The target is a thioredoxin-like fold domain-containing protein from unclassified Gammaproteobacteria: MHIRFVKKIKADGNPCRKCIEVEQRLKDAGLLSRIDQIVIADETDLQSEGMRLAREYKVETAPFFIVENDAGETMVYTIFLKFLKEVLQPELTQKHHVSS

We start from this 93-residue minibinder: GSNAFARLFGEDDRRLAIMAANLLLDNYEVLRSYYERARREFRLSEREYRIFFRAFFRRRFPRHLRGLSREERERLLDIMSEILMDMLFQEPF

Backbone model:
């Protein structure tokens, strides 16, 4: 499983407020290590990788998560709580599939 | 093993946090509609909306509160109020 965390950087150089809050919650819980890559959506650069991903997946909010499973399927999560429930909470269930 | 909800809310609240997440996500559209209306029409502060949400949830979803002790019910509503404001609603680009 491969997890990308897409953060929006505002024109003033600071991450968006929700991006800061989500990243801090992940850090405080020791879950930031579950993120394989942080991708920057620079609002002043429409060609930044994060802005390109937002257009590709038709995402209108930040931050968001792009999750690729071992079968090559891609899921996009724009709601942090849903990402926690569907990707991070079922670790034991996913361990069963991974370990075999 | 370690669970994401246990890490975010503590092991003692793990069960209630998972229950809270399921209830909020299962009812996302209704909750979002009420939040948007509260912001636009009533200009509620975050604290005021947490109070409104607790009363609203008790009235709208009483079955999901059955079987819980009073302490569990209040803790569940506290967790849901925290999640609602911090983890459920997003910011547009």
């Amino acid at each position: 499983m491969h997890i990308r965390f897409v953060k929006k950087i505002k024109a003033d150089g600071n991450p968006c407020r929700k991006c800061i809050e989500v990243e801090q919650r992940l850090k405080d819980a020791g879950l930031l290590s579950r993120i394989d890559q942080i991708v920057i959506a620079d609002e002043t650069d429409l060609q930044s990788e994060g802005m390109r991903l937002a257009r590709e997946y038709k995402v209108e909010t930040a931050p968001f998560f792009i999750v690729e499973n071992d079968a090559g399927e891609t899921m996009v999560y724009t709601i942090f709580l849903k990402f926690l429930k569907e990707v991070l909470q079922p670790e034991l269930t996913q361990k069963h599939h991974v370990s075999s | 093993g370690s669970n994401a909800f246990a890490r975010l809310f503590g092991e003692d609240d793990r069960r209630l946090a998972i229950m809270a997440a399921n209830l909020l996500l299962d009812n996302y559209e209704v909750l979002r509609s009420y939040y948007e209306r509260a912001r636009r029409e009533f200009r509620l502060s975050e604290r005021e909306y947490r109070i409104f949400f607790r009363a609203f949830f008790r009235r709208r979803f009483p079955r999901h509160l059955r079987g819980l002790s009073r302490e569990e019910r209040e803790r569940l509503l506290d967790i849901m109020s925290e999640i609602l404001m911090d983890m459920l609603f997003q910011e547009p680009f």

The site has a greasy helical patch at the target's Phe80, Leu81 and Leu84, bordered by Arg17, Lys18 and Arg25. The binder covers it with helices and extends its tail toward the target's loop from Val59 to Ala62. All structures and binding effects here are computed, and only experiments could confirm them.

We begin with Asn22Asp, Leu25Phe, Glu82Asp and Phe93Arg, and computed binding goes far down. The model cannot place this variant reliably. In the parent, our best design so far, Phe93 nestles among target residues including Ala41, Met51, Val59 and Phe64. A charged arginine probably suits that mostly nonpolar pocket poorly, though the other swaps also alter contacting residues.

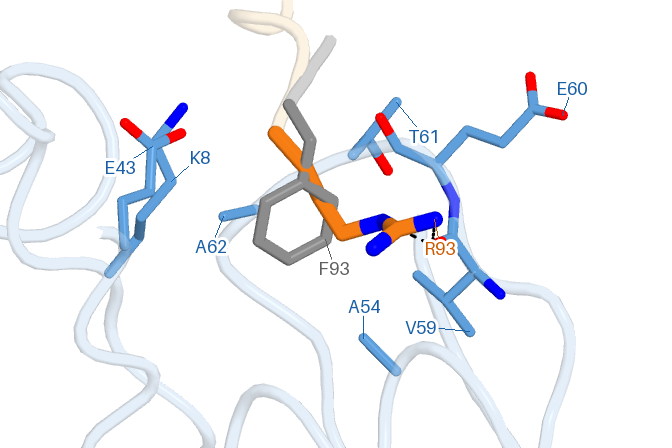
Phe93Arg, with the old side chain gray, the new one orange and the target's residues, including Lys8, Val59 and Ala62, blue. Each close-up shows one of several predicted models, with close polar atoms joined by dashes; a bond that most other predictions lack is treated as absent in the text.

Step two makes Asn3Ser, Ala4Ser, Ala21Val and Glu91Leu, and it ranks much worse. Again no trustworthy complex emerges. The parent's Glu91 forms a salt bridge with the target's Arg17 and a hydrogen bond to the backbone of Lys18. A leucine side chain can do neither, which makes it a suspect.

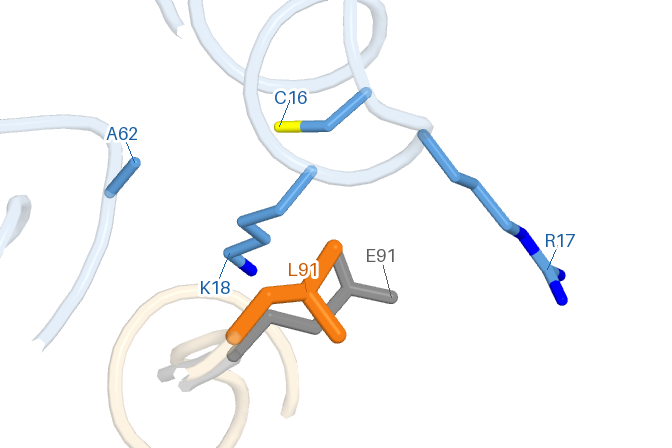
Glu91Leu beside the target's Cys16, Arg17, Lys18 and Ala62.

Next come Ala4Asn, Met87Tyr, Phe89Tyr and Glu91Asp, predicted to be very harmful. With the docking uncertain, we can only reason from the parent. Its flexible Met87 fits against the target's Arg25, Phe80, Leu81 and Leu84, where a rigid ring might be crowded. Aspartate at 91 keeps the charge but has less reach.

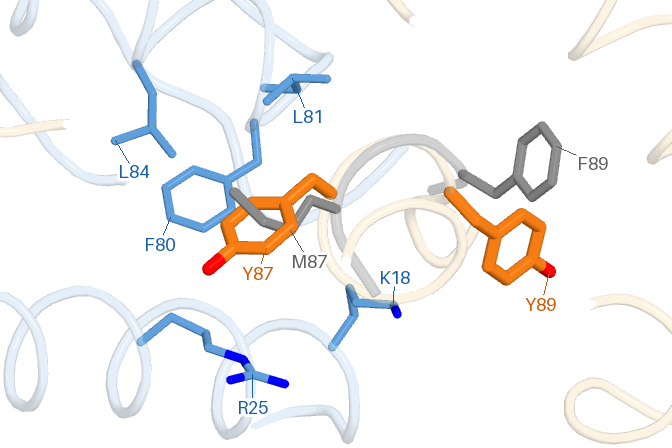
Met87Tyr and Phe89Tyr near the target's Lys18, Arg25, Phe80, Leu81 and Leu84.

With Leu8Thr, Tyr28Phe, Met85Gln and Phe93Tyr, the predicted effect is strongly negative. This variant also lacks a dependable placement. Threonine puts a polar group where the binder's Leu8 met the target's Ala29 and Leu84, and tyrosine brings a hydroxyl to the pocket around position 93. Either could be costly to bury. We still have our starting parent.

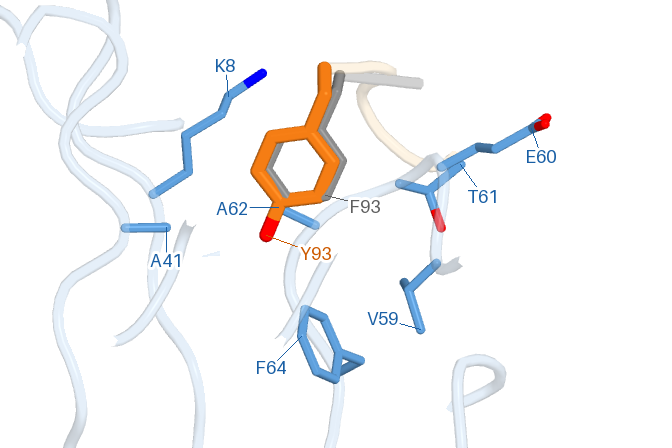
Phe93Tyr among the target's Lys8, Ala41, Val59, Ala62 and Phe64.

Step five pairs Asp86Phe with Phe89Tyr, and it comes out ahead in the prediction. Asp86 had a salt bridge with the target's Arg25, whereas the new ring lies against Glu21, Val22, Arg25 and Phe80. The binder's Tyr89 keeps a backbone hydrogen bond to the target's Lys18 and now rests along both Arg17 and Lys18. Charged side chains have long hydrocarbon stems, and covering them may repay the lost bridge. We cannot divide the credit, and both swaps go into the new parent.

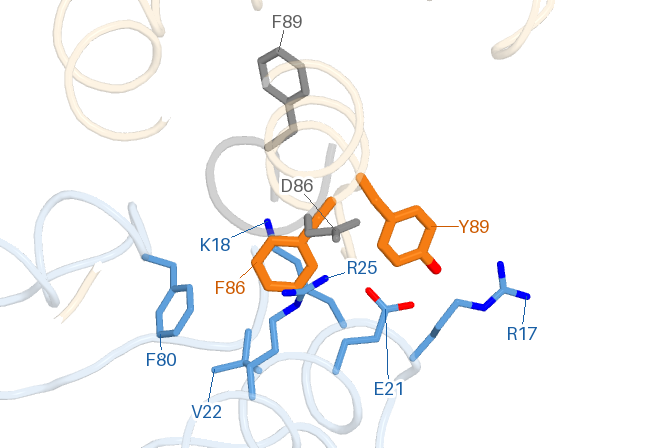
Asp86Phe and Phe89Tyr with the target's Arg17, Lys18, Glu21, Val22, Arg25 and Phe80.

Now take Ser2Tyr, Ala4Val, Leu8Val and Ala55Arg: computed binding goes up. Ser2 offered a backbone hydrogen bond to the target's Gln89. Tyrosine keeps it, leans on Leu88 and Gln89, and hydrogen-bonds to the Leu88 backbone. Valine at 4 reaches the target's Leu84 and Leu88, which alanine did not in the parent. The smaller Val8 gives up the target's Ala29 but retains Arg25, Phe80 and Leu84, and Arg55 has no lasting contact. Fuller coverage of the target's leucines may explain the gain. All four swaps are carried forward in the new parent.

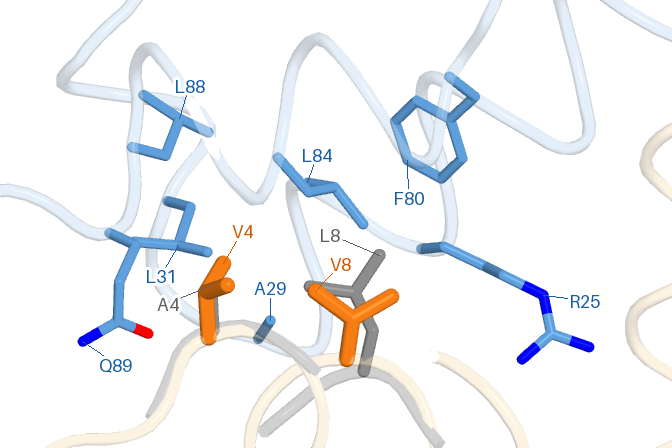
Leu8Val and Ala4Val facing the target's Arg25, Ala29, Phe80, Leu84, Leu88 and Gln89.

Glu46Asp with Ile83Gln falls far behind in the prediction. The shorter aspartate loses Glu46's salt bridge to the target's Arg17. Glutamine at 83 still meets the target's Leu81, but sets a polar amide against a greasy side chain, a plausible cost. The binder's Tyr2 also slips off the target's Leu88 and Gln89.

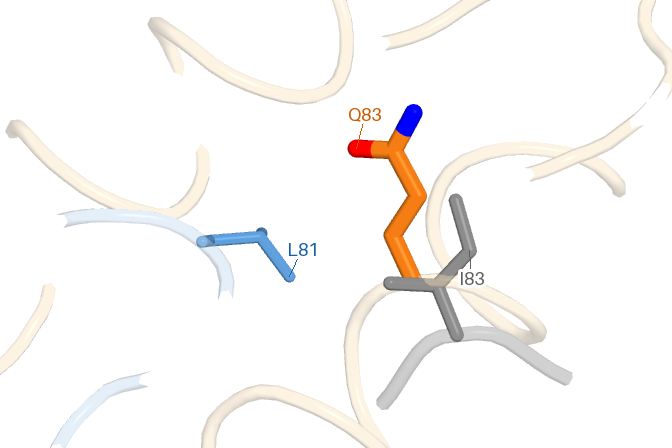
Ile83Gln next to the target's Leu81.

Step eight, Ala21Gly and Arg39Lys, is predicted to be harmless, though no help. Position 21 only grazes the target's Leu81 before and after, and position 39 has no regular partner on the target. Little was at stake at the interface, it seems, and the parent stays.

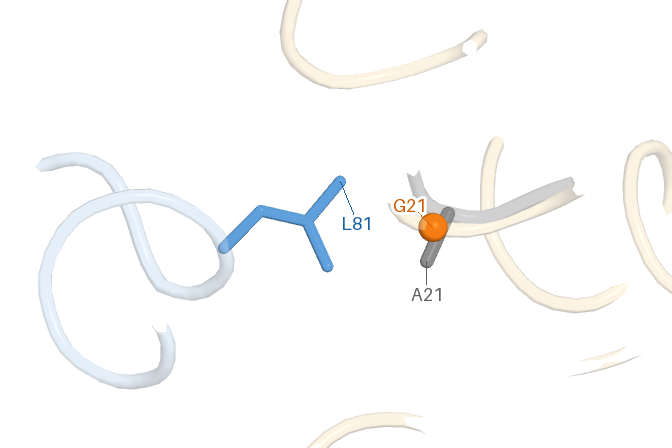
Ala21Gly near the target's Leu81.

Then we have Tyr2Glu, Asn3Arg, Glu91Tyr and Pro92Ser, which together rank worse. Glu2 trades the tyrosine's hold on the target's Leu88 for a salt bridge with Lys85, and Arg3 adds a backbone hydrogen bond to the target's Gln89. In this parent, Glu91 pairs with the target's Lys8. Tyrosine there touches Lys8, Lys10 and Cys16 and hydrogen-bonds to Glu43, but the charge pair is gone, perhaps at a cost. Ser92 keeps proline's backbone bond to the target's Lys8, without its rigidity.

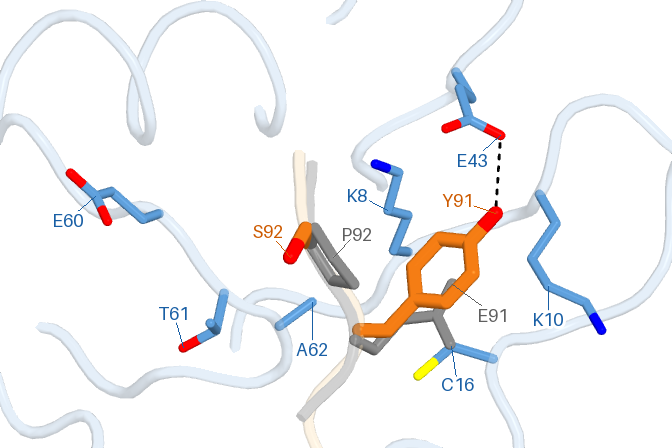
Glu91Tyr and Pro92Ser with the target's Lys8, Lys10, Cys16, Glu43 and Ala62.

For Phe86Ile and Tyr89Met, computed binding holds roughly level. Isoleucine keeps only the target's Glu21 from the ring's old neighbours, while methionine still lies along Arg17 and Lys18. The binder's Tyr2 shifts to the target's His96. The contacts do not explain why so much loss costs so little, but neither ring appears indispensable. We keep the parent.

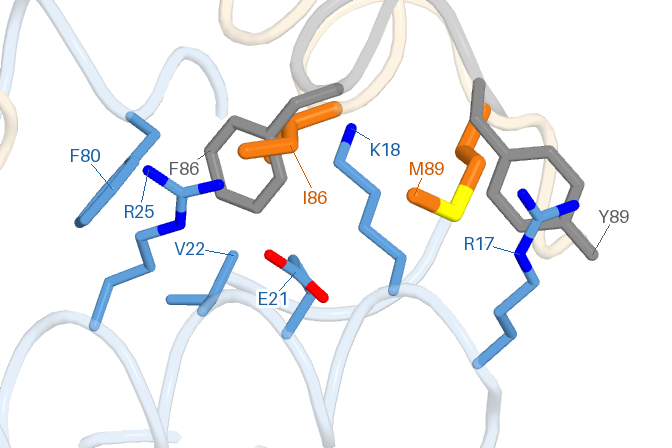
Phe86Ile and Tyr89Met beside the target's Arg17, Lys18, Glu21, Val22, Arg25 and Phe80.

Step eleven brings Phe5Tyr, Asn22Glu, Leu25Pro and Tyr89Leu, and it ranks far worse. The binder's Leu25 sat against the target's Leu81, Lys82 and Lys85. Proline loses all of these and tends to kink a helix, so it is the likeliest cause. Tyr5 keeps its neighbours and adds a hydrogen bond to the target's Leu81 backbone. Glu22 finds no stable partner, and Leu89 lets go of the target's Arg17.

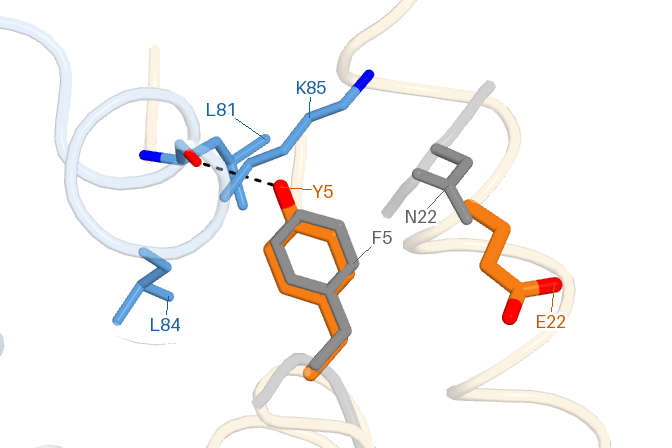
Phe5Tyr and Asn22Glu near the target's Leu81, Leu84 and Lys85.

The predicted effect of Tyr2Asp, Phe5Leu, Leu25Tyr and Glu46Ser is about neutral, so the parent stands. Asp2 only brushes the target, Leu5 keeps the target's Leu84 but loses Leu81 and Lys85, and Ser46 drops the bridge to Arg17. Tyr25, however, preserves leucine's contacts and adds a hydrogen bond to the target's Glu86, possibly offsetting those losses. So a ring can fit at 25, and the lost Arg17 bridge alone probably does not explain step seven.

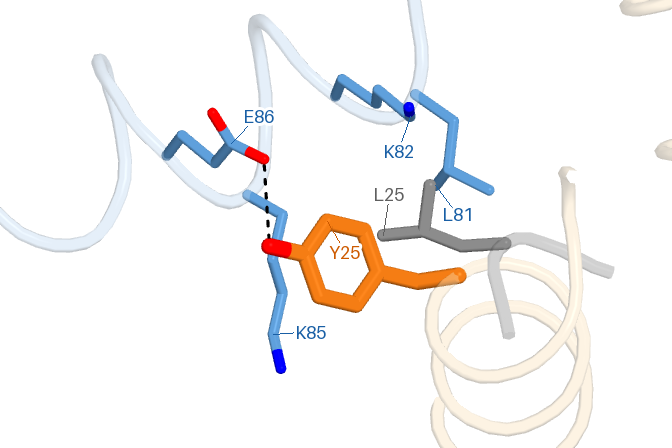
Leu25Tyr against the target's Leu81, Lys82, Lys85 and Glu86.

Tyr2Asn, Arg7Leu, Leu84Val and Tyr89Asn also leave the ranking essentially unchanged. Asn2 hardly reaches the target, Leu7 loses arginine's hydrogen bond to the target's Ala29 backbone, and the binder's position 84 stays out of contact. Asn89 retains just the backbone bond to the target's Lys18. New contacts, including the binder's Val4 against the target's Leu92, may compensate. None of these swaps is kept.

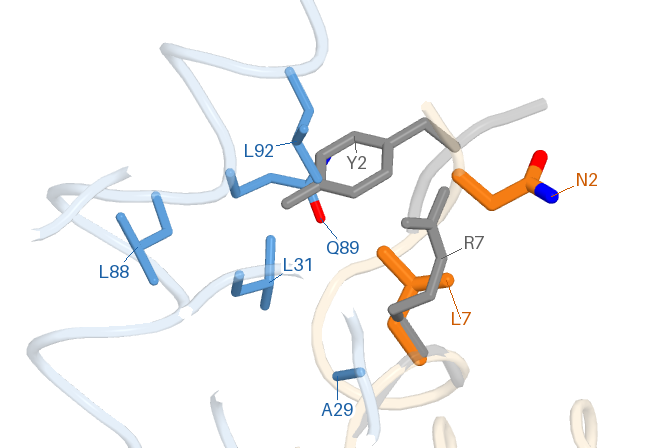
Tyr2Asn and Arg7Leu with the target's Ala29, Leu31, Leu88, Gln89 and Leu92.

When we make Arg7Met, Leu25Arg, Gln90Trp and Glu91Arg, computed binding drops sharply. The model cannot settle on how this variant binds. Arg25 of the binder would face the target's Lys82 and Lys85, and Arg91 reverses the charge that paired with the target's Lys8, so repulsion is a reasonable guess. Tryptophan also adds bulk where Gln90 touched the target's Thr61.

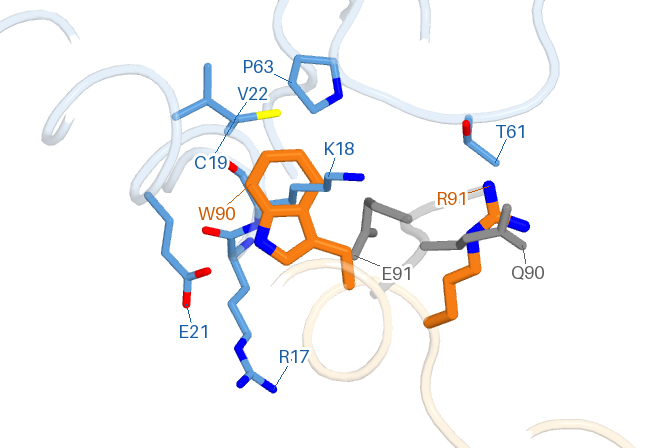
Glu91Arg and Gln90Trp, laid onto the parent's pose, near the target's Arg17, Lys18, Cys19, Thr61 and Pro63.

Step fifteen combines Phe5Leu, Tyr28Ala, Glu29His and Glu91Gln, and it comes out well behind in the prediction. Ala28 loses the tyrosine's contact with the target's Ile79, while position 29 remains uninvolved. Gln91 still touches the target's Cys16 and bonds to the Ala62 backbone, but cannot form the Lys8 salt bridge. Leu5 sheds the same contacts as in step twelve, where the design held level, so suspicion falls more on 28 and 91.

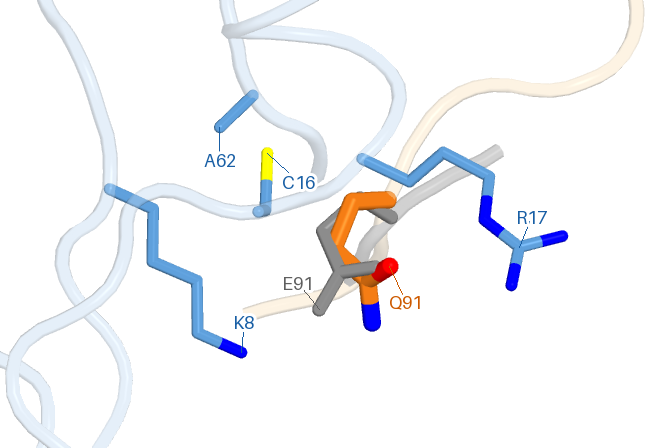
Glu91Gln beside the target's Lys8, Cys16, Arg17 and Ala62.

Glu82Asp with Tyr89Met is predicted to be harmful. Position 82 has no persistent target contact in either design, and Met89 keeps the tyrosine's contacts with the target's Arg17 and Lys18. The binder's Tyr2 leaves the target's Leu88 and Gln89, but that also happened in step ten with no net penalty. Aspartate may weaken the binder's helix, though the contacts give no clear answer.

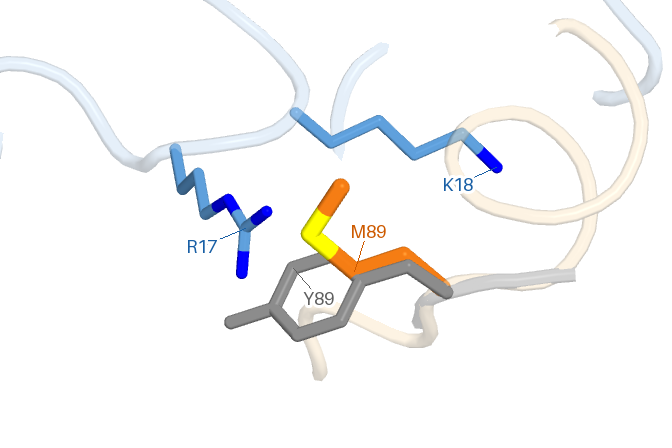
Tyr89Met alongside the target's Arg17 and Lys18.

The best design overall is the parent from step six, carrying Ser2Tyr, Ala4Val, Leu8Val, Ala55Arg, Asp86Phe and Phe89Tyr. It ranks far better than the start, and its interface is predicted with confidence: GYNVFARVFGEDDRRLAIMAANLLLDNYEVLRSYYERARREFRLSEREYRIFFRRFFRRRFPRHLRGLSREERERLLDIMSEILMFMLYQEPF

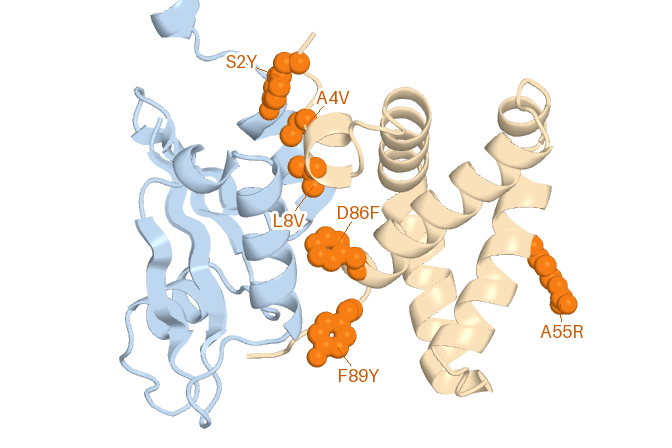
The whole final complex, with the target pale blue, the binder pale orange and the side chains that differ from the start as orange spheres.

So what does this target want? Every step changed several residues, so the lessons are inferences. The predictions favor nonpolar cover over the target's Phe80, Leu81 and Leu84, supplied by the binder's Val4, Phe5, Val8, Phe9, Ile83 and Met87. They favor leucine or tyrosine at binder position 25, and keeping Tyr28 against the target's Ile79. In the tail, they favor Phe93 in the pocket by the target's Val59 and Phe64, Glu91 near the target's Lys8, and backbone hydrogen bonds to its Glu60 and Ala62. Every design that replaced Glu91 or Phe93 ranked worse.

Rings at binder positions 2, 86 and 89 came with the predicted gains, although each could be replaced in some combination at little cost. The predictions suggest avoiding polar side chains against the greasy patch, proline in the helix at 25, and positive charge at 25, 91 or 93.